The target is a bacterial protein containing a cold-shock domain (CSD), and the sequence used may be only one domain of it. The binder is a nanobody, and its site is a face of strands and loops where exposed aromatic side chains are bordered by charged ones.

Target sequence: MTTGIVRRLVDEHGYGFVSSNAGKDIFFHYSQLQGIKFNSLKEGQSVIYKVGLGEKGFVAKEIKPAQD

Starting nanobody: QVQLVESGGGVVQPGRSLRLSCAASGSVSNIILMGWYRQAPGKQRELVASINDMVGVTNYADSVKGRFTISRDNSKNTMYLQMNSLKPEDTAVYYCYADAVSDLLTGNPTLYSYWGQGTQVTVSS

Predicted complex (target, then binder):
Amino acid sequence: MTTGIVRRLVDEHGYGFVSSNAGKDIFFHYSQLQGIKFNSLKEGQSVIYKVGLGEKGFVAKEIKPAQD
Amino acid sequence: QVQLVESGGGVVQPGRSLRLSCAASGSVSNIILMGWYRQAPGKQRELVASINDMVGVTNYADSVKGRFTISRDNSKNTMYLQMNSLKPEDTAVYYCYADAVSDLLTGNPTLYSYWGQGTQVTVSS
Repeated sequence: MTTGIVRRLVDEHGYGFVSSNAGKDIFFHYSQLQGIKFNSLKEGQSVIYKVGLGEKGFVAKEIKPAQD
Repeated sequence: QVQLVESGGGVVQPGRSLRLSCAASGSVSNIILMGWYRQAPGKQRELVASINDMVGVTNYADSVKGRFTISRDNSKNTMYLQMNSLKPEDTAVYYCYADAVSDLLTGNPTLYSYWGQGTQVTVSS
């Protein structure tokens, strides 16, 4: 599990990017959100996720709100 | 830099089929999503269908679901829209569309959107 920050949201197509510890942003699709709706996400919001492999590179999977 | 060229539009009777093609060229490895939009006279442009290249997920507008099928041929960098059971309300200019990023492998990628010139589809008796 990785903690990151929502960097970019593309509302019309339901995808975005989250930050990682490696200093690069990782693509996610709304189908990987758990416990949060895409329309409720904001840039700068903290999330936790698993890193997976998509067809053209890494993708974020099983994305949840960060807990404190 | 991505260039998109549509083809396959035309005039057909209701209930018939057409297949649209969109050939992509240039920096095609940077494409993360391709899709089709349409715009009828006097209406706003609307999303018809899309394929997300990162995860392989397709999406369809409710008005075309079950009638239209989006597909890709990766060996030709070409996207298709198979349009079956065409109705007069499908009459529009259809545009090929792509989202691409400047770099999938480094920091904060810049997102770019590209459009084709459009192809006319007319469904009338």

All structures and changes in binding described here come from computation, not experiment. Residues are numbered sequentially along each chain, not by an antibody scheme.

The site centers on target Y15, F17 and F27, with H13, H29, D25 and K56 around them. At the start, the binder's CDR1 packs against Y15 and F27, CDR2 against F27, H29 and K56, and CDR3 reaches from H13 and Y15 across to D25. Framework residues also meet H13. Every edit is to the binder, and each mutant is built on and compared with the reference, the best design so far.

## Mutant 1

S50L + D99P is predicted to bind far more weakly. In the reference, CDR2 residue S50 grazes target H13, while CDR3 residue D99 hydrogen-bonds to and packs against target Y15. Proline cannot supply that side-chain bond and constrains the backbone, which may explain the loss. The mutant has no reliable pose, so its contacts are unknown.

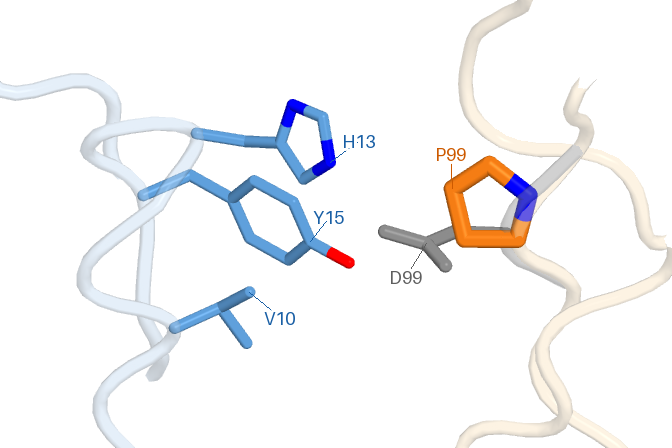
D99P, laid onto the earlier design's pose, is shown near target V10, H13 and Y15, with the old side chain gray, the new one orange and target residues blue. These views use one predicted model apiece and draw its polar contacts as dashes; the text follows the consensus of the predictions, so the two can differ.

## Mutant 2

D53R + Y97S underperforms badly in silico and cannot be placed with confidence. The first edit replaces CDR2's salt bridge to target K56 with a potentially repulsive positive charge. The second removes the CDR3 ring that packs on target H13. Either could be responsible.

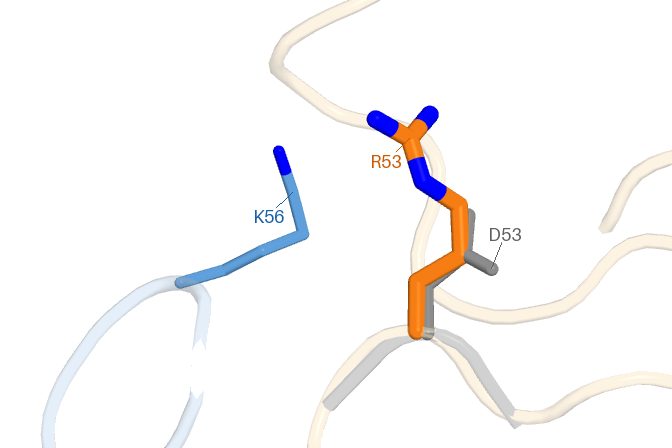
D53R is shown with target K56.

## Mutant 3

For D99I + L104E, the predicted effect is strongly negative, and no dependable pose emerges. Isoleucine cannot keep D99's hydrogen bond to target Y15. In CDR3, L104 packs on target K56, and although glutamate could in principle pair with that lysine, it does not rescue this combination.

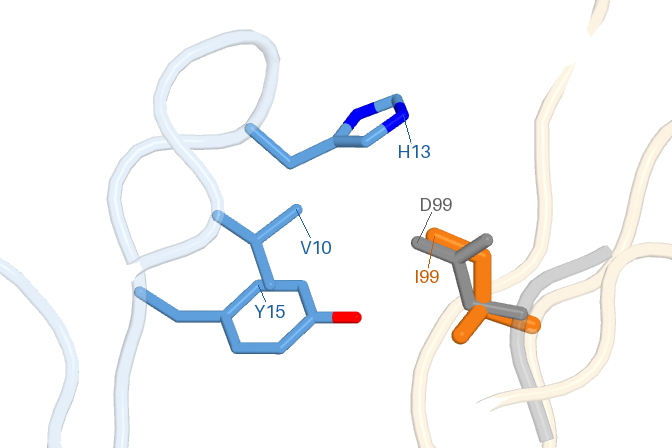
D99I is shown with target V10, H13 and Y15.

## Mutant 4

V28T + L33R, both in CDR1, is expected to hurt greatly. V28 bonds to target K56 through its backbone, which threonine could also do. L33 packs on target H13 and Y15, so putting a charge between those rings is the likelier problem, though the pose is too uncertain to check.

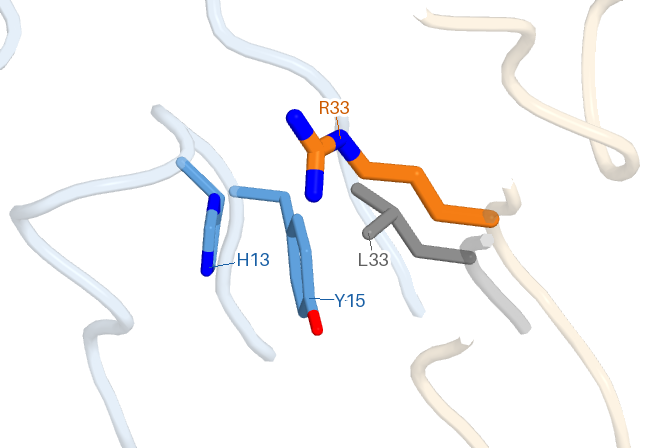
L33R is shown with target H13 and Y15.

## Mutant 5

Y97L + L111E falls far below the reference in silico. Leucine takes away the ring against target H13. Glutamate replaces a CDR3 leucine that packs on target R8, trading hydrophobic contact for a possible charge pair. Without a trustworthy pose, there is no evidence that such a pair forms.

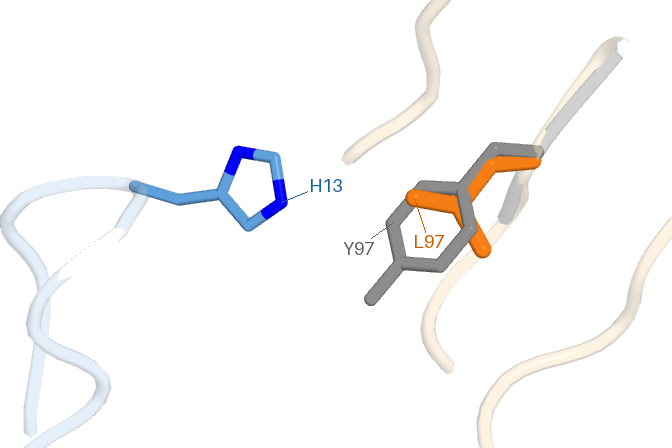
Y97L, laid onto the earlier design's pose, is shown with target H13.

## Mutant 6

S50P + V57I + Y97F + L105P is predicted to weaken binding severely, leaving the pose unresolved. In the reference, Y97 packs on target H13 and V57 on H29, while S50 and L105 only brush H13 and K24, respectively. V57I and Y97F are conservative, so backbone distortion by the prolines is a plausible cause, but no edit is tested alone.

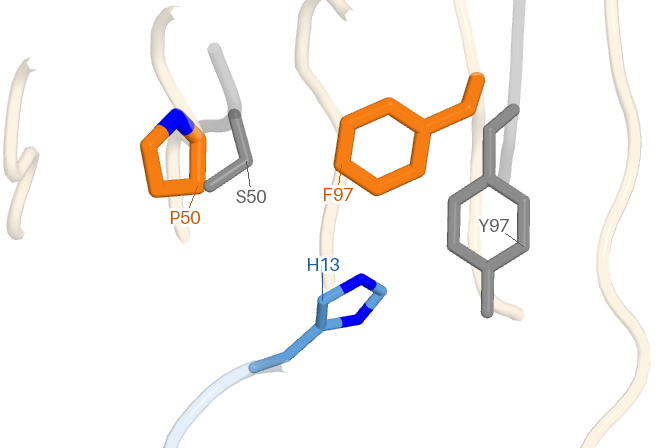
Y97F and S50P are shown with target H13.

## Mutant 7

G107R + P109V outperforms the reference in silico and takes its place. In CDR3, G107's backbone bond to target D25 gives way to light arginine contacts with G23, K24 and D25. V109 keeps proline's packing on target F17 and D25 and adds a backbone hydrogen bond to D25, plausibly because valine has the amide hydrogen that proline lacks.

Elsewhere, binder V55 gains packing on target F27, and binder R72 no longer sits close to the like-charged target K56. Any of these changes could contribute.

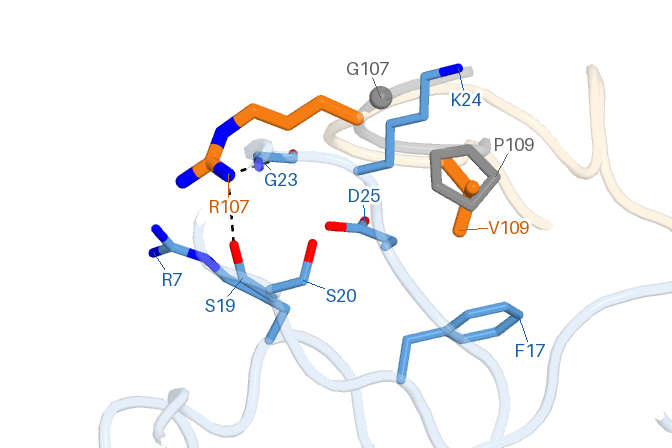
P109V and G107R are shown with target R7, F17, S19, S20, G23, K24 and D25.

## Mutant 8

The predicted effect of I32F + S50K + G56S + L111Q is very negative, with no credible pose. Binder I32 sits against target Y15, F17 and F27, where phenylalanine may be too bulky. The other positions make only light contact: S50 with target H13, G56 with E55, and L111 now with V10, Y15 and F17. Added charge or polarity there could also be costly.

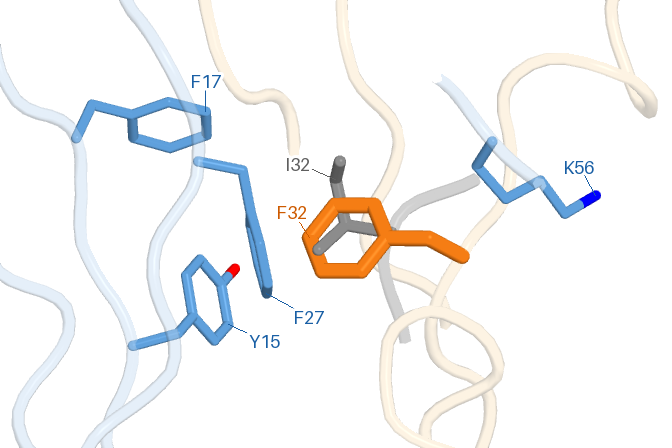
I32F is shown with target Y15, F17, F27 and K56.

## Mutant 9

D53L + L111V is predicted to bind more tightly and becomes the reference. L53 gives up the salt bridge and packing with target K56, merely skimming E55 and K56. V111 keeps leucine's light touch on target V10, Y15 and F17. The contacts do not explain the gain, but they suggest that the salt bridge is dispensable.

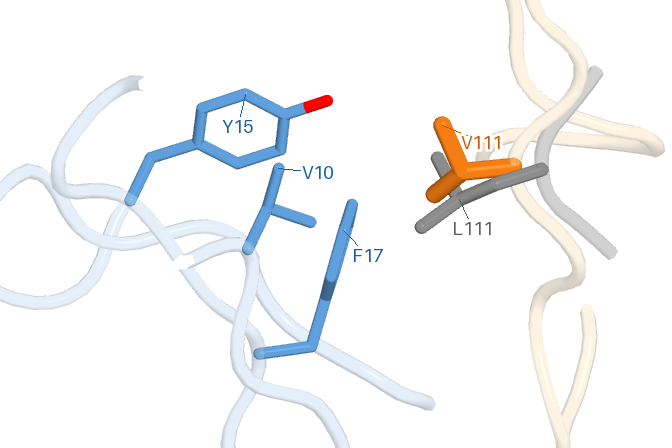
L111V is shown with target V10, Y15 and F17.

## Mutant 10

N52H + L53M + V57G + L104I underperforms in silico. In CDR2, N52 packs on target F27, whereas H52 packs on Y15 and H29 instead. G57 loses valine's packing on target H29, and I104 loses leucine's faint contacts with D25 and K56. M53 packs more closely on target K56, but this apparently does not offset the other changes.

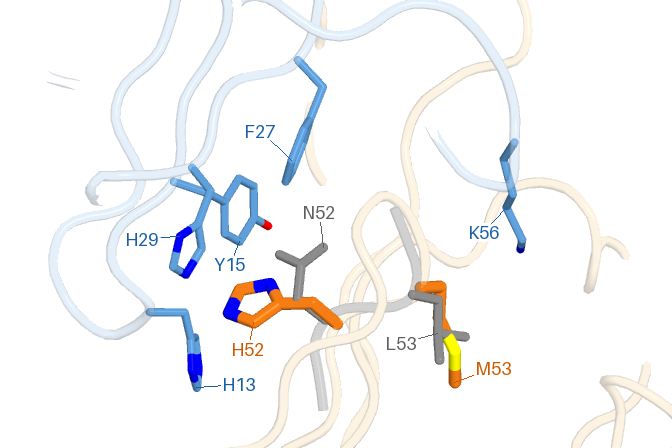
N52H and L53M are shown with target H13, Y15, F27, H29 and K56.

## Mutant 11

L33Y + L105Q is expected to help, and both edits carry forward. Y33 packs on target H13 and Y15 as leucine did, now offering a ring to two aromatic neighbors. Q105 exchanges a backbone bond to target K24 for slight contact with K24 and F58.

Binder D99 gains a hydrogen bond to target H13, while framework Y37 and L47 stop packing on it. The rearrangement around H13 is a reasonable, though unproven, source of the gain.

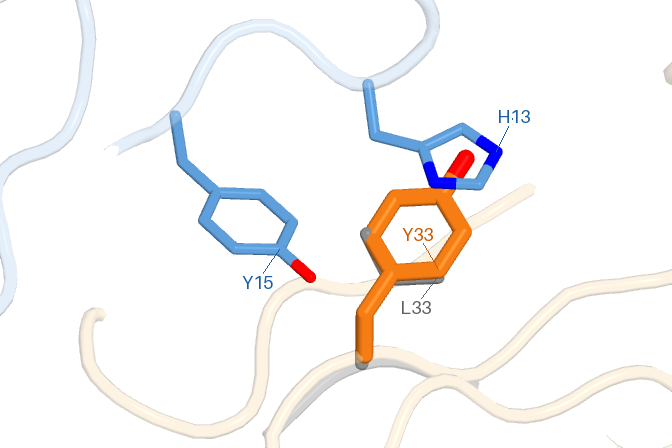
L33Y is shown with target H13 and Y15.

## Mutant 12

S29W + L53Y + V55N + R107N is predicted to bind much more weakly. In CDR1, W29 keeps the backbone bond to target K56 and adds packing there. Y53 and N107 remain peripheral, like the residues they replace.

N55 holds target H29 but loses valine's contact with F27. Binder I32 also leaves F27, and binder N108 loses its backbone bond to target D25. Those last two losses need not be decisive on their own, but the combined retreat from F27 may matter.

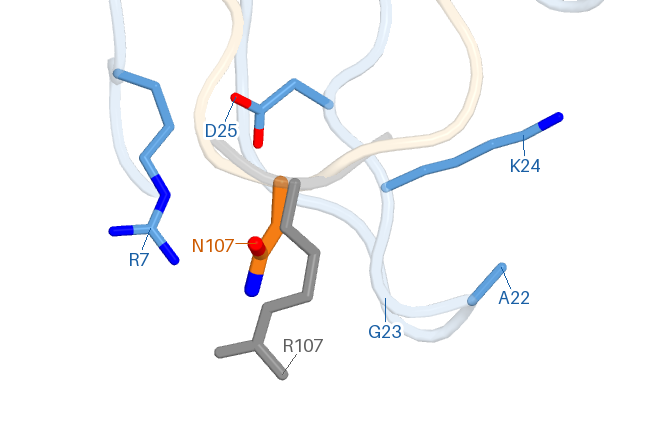
R107N is shown with target R7, A22, G23, K24 and D25.

## Mutant 13

L53W + Y97T has a large negative predicted effect. Despite its size, W53 only grazes target E55 and K56, as leucine does. T97 loses tyrosine's packing on target H13 and finds no stable replacement. Binder Y37 gains a hydrogen bond to target E12, but the missing ring at 97 probably counts for more.

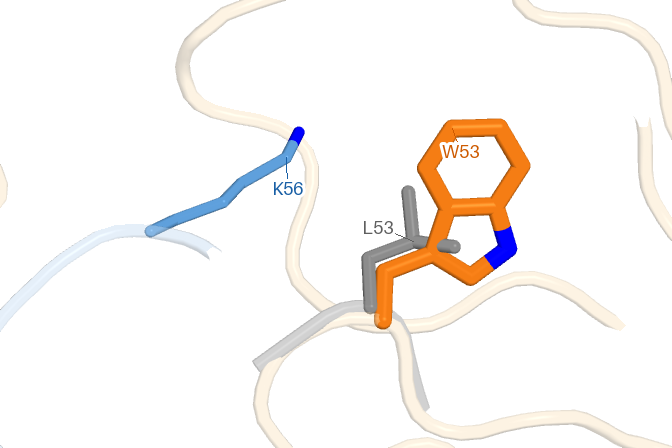
L53W is shown with target K56.

## Mutant 14

Y97S + D99Y is expected to hurt substantially and yields no reliable pose. It removes both the ring against target H13 and the carboxylate that bonds to H13 and Y15. A tyrosine at 99 seemingly cannot substitute for them.

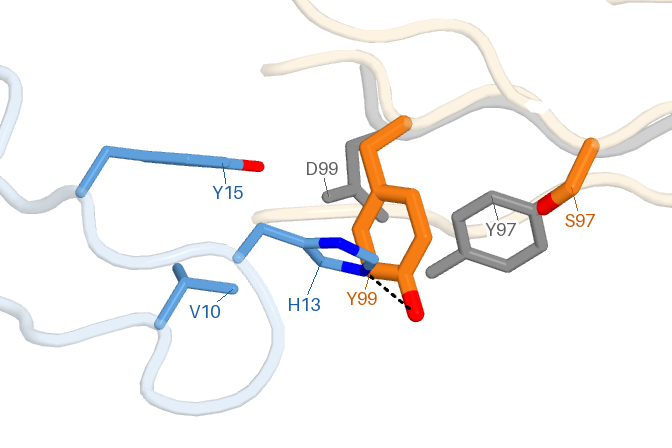
D99Y and Y97S are shown with target V10, H13 and Y15.

## Mutant 15

I32Y + G56N + V57L + D99T underperforms by a wide margin in silico, and its placement is uncertain. Tyrosine may crowd I32's position against target Y15, F17 and F27, while threonine is unlikely to reproduce D99's bonds to H13 and Y15. The CDR2 edits alter a light contact with target E55 and the packing on H29, with unknown consequences.

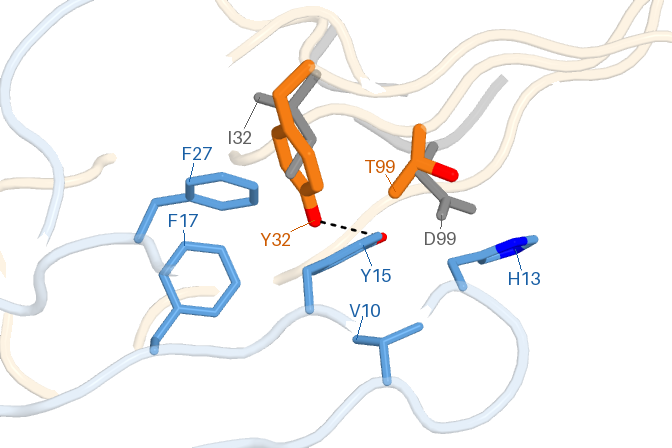
I32Y and D99T are shown with target V10, H13, Y15, F17 and F27.

## Mutant 16

For V57I + S102N + Q105D + T106S, the predicted effect is positive, and the mutant becomes the reference. D105 packs on target K24, which glutamine only brushed, and their opposite charges may help. I57 keeps the packing on target H29, S106 keeps the backbone bond to D25, and CDR3 position 102 still has no stable contact.

As in mutant 12, binder I32 loses target F27 and binder N108 loses its bond to D25, so these losses are evidently tolerable here.

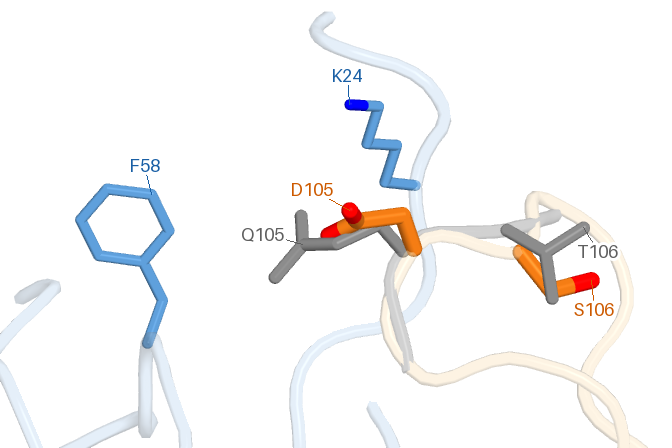
Q105D and T106S are shown with target K24 and F58.

## The resulting design

Mutant 16 is the best design overall, with a confidently modelled interface and far tighter predicted binding than the start. It carries L33Y + D53L + V57I + S102N + L105D + T106S + G107R + P109V + L111V.

Final sequence: QVQLVESGGGVVQPGRSLRLSCAASGSVSNIIYMGWYRQAPGKQRELVASINLMVGITNYADSVKGRFTISRDNSKNTMYLQMNSLKPEDTAVYYCYADAVNDLDSRNVTVYSYWGQGTQVTVSS

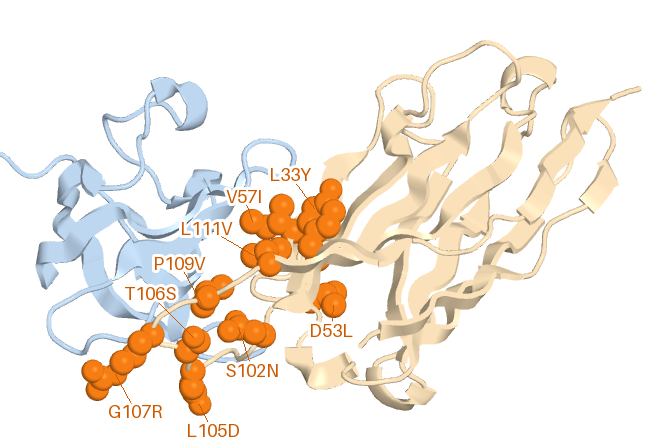
The whole final complex is shown with the target pale blue, the binder pale orange and the side chains that differ from the start as orange spheres.

## What the target wants

Because edits always come in groups, these preferences are inferences. Around target H13 and Y15, the predictions favor tyrosines at binder 33 and 97 and a hydrogen-bonding aspartate at 99. Every mutant that replaces Y97 or D99 fares much worse.

Across target Y15, F17, F27 and H29, they favor mostly aliphatic packing from binder I32, M54, V55, I57 and V109, together with N52. At the edges, backbone bonds matter: binder S29 and I31 hold target K56, M54 holds E55, and S106 and V109 hold D25. Binder D105 and R107 cover target K24, and N108 bonds to R7. A salt bridge from binder 53 to target K56 appears unnecessary.

The predictions argue against aromatic bulk at binder 32 or 53, arginine at 33 or 53, replacing S50, and polar or acidic side chains at 111. They also favor keeping a hydrophobic side chain at both 55 and 57.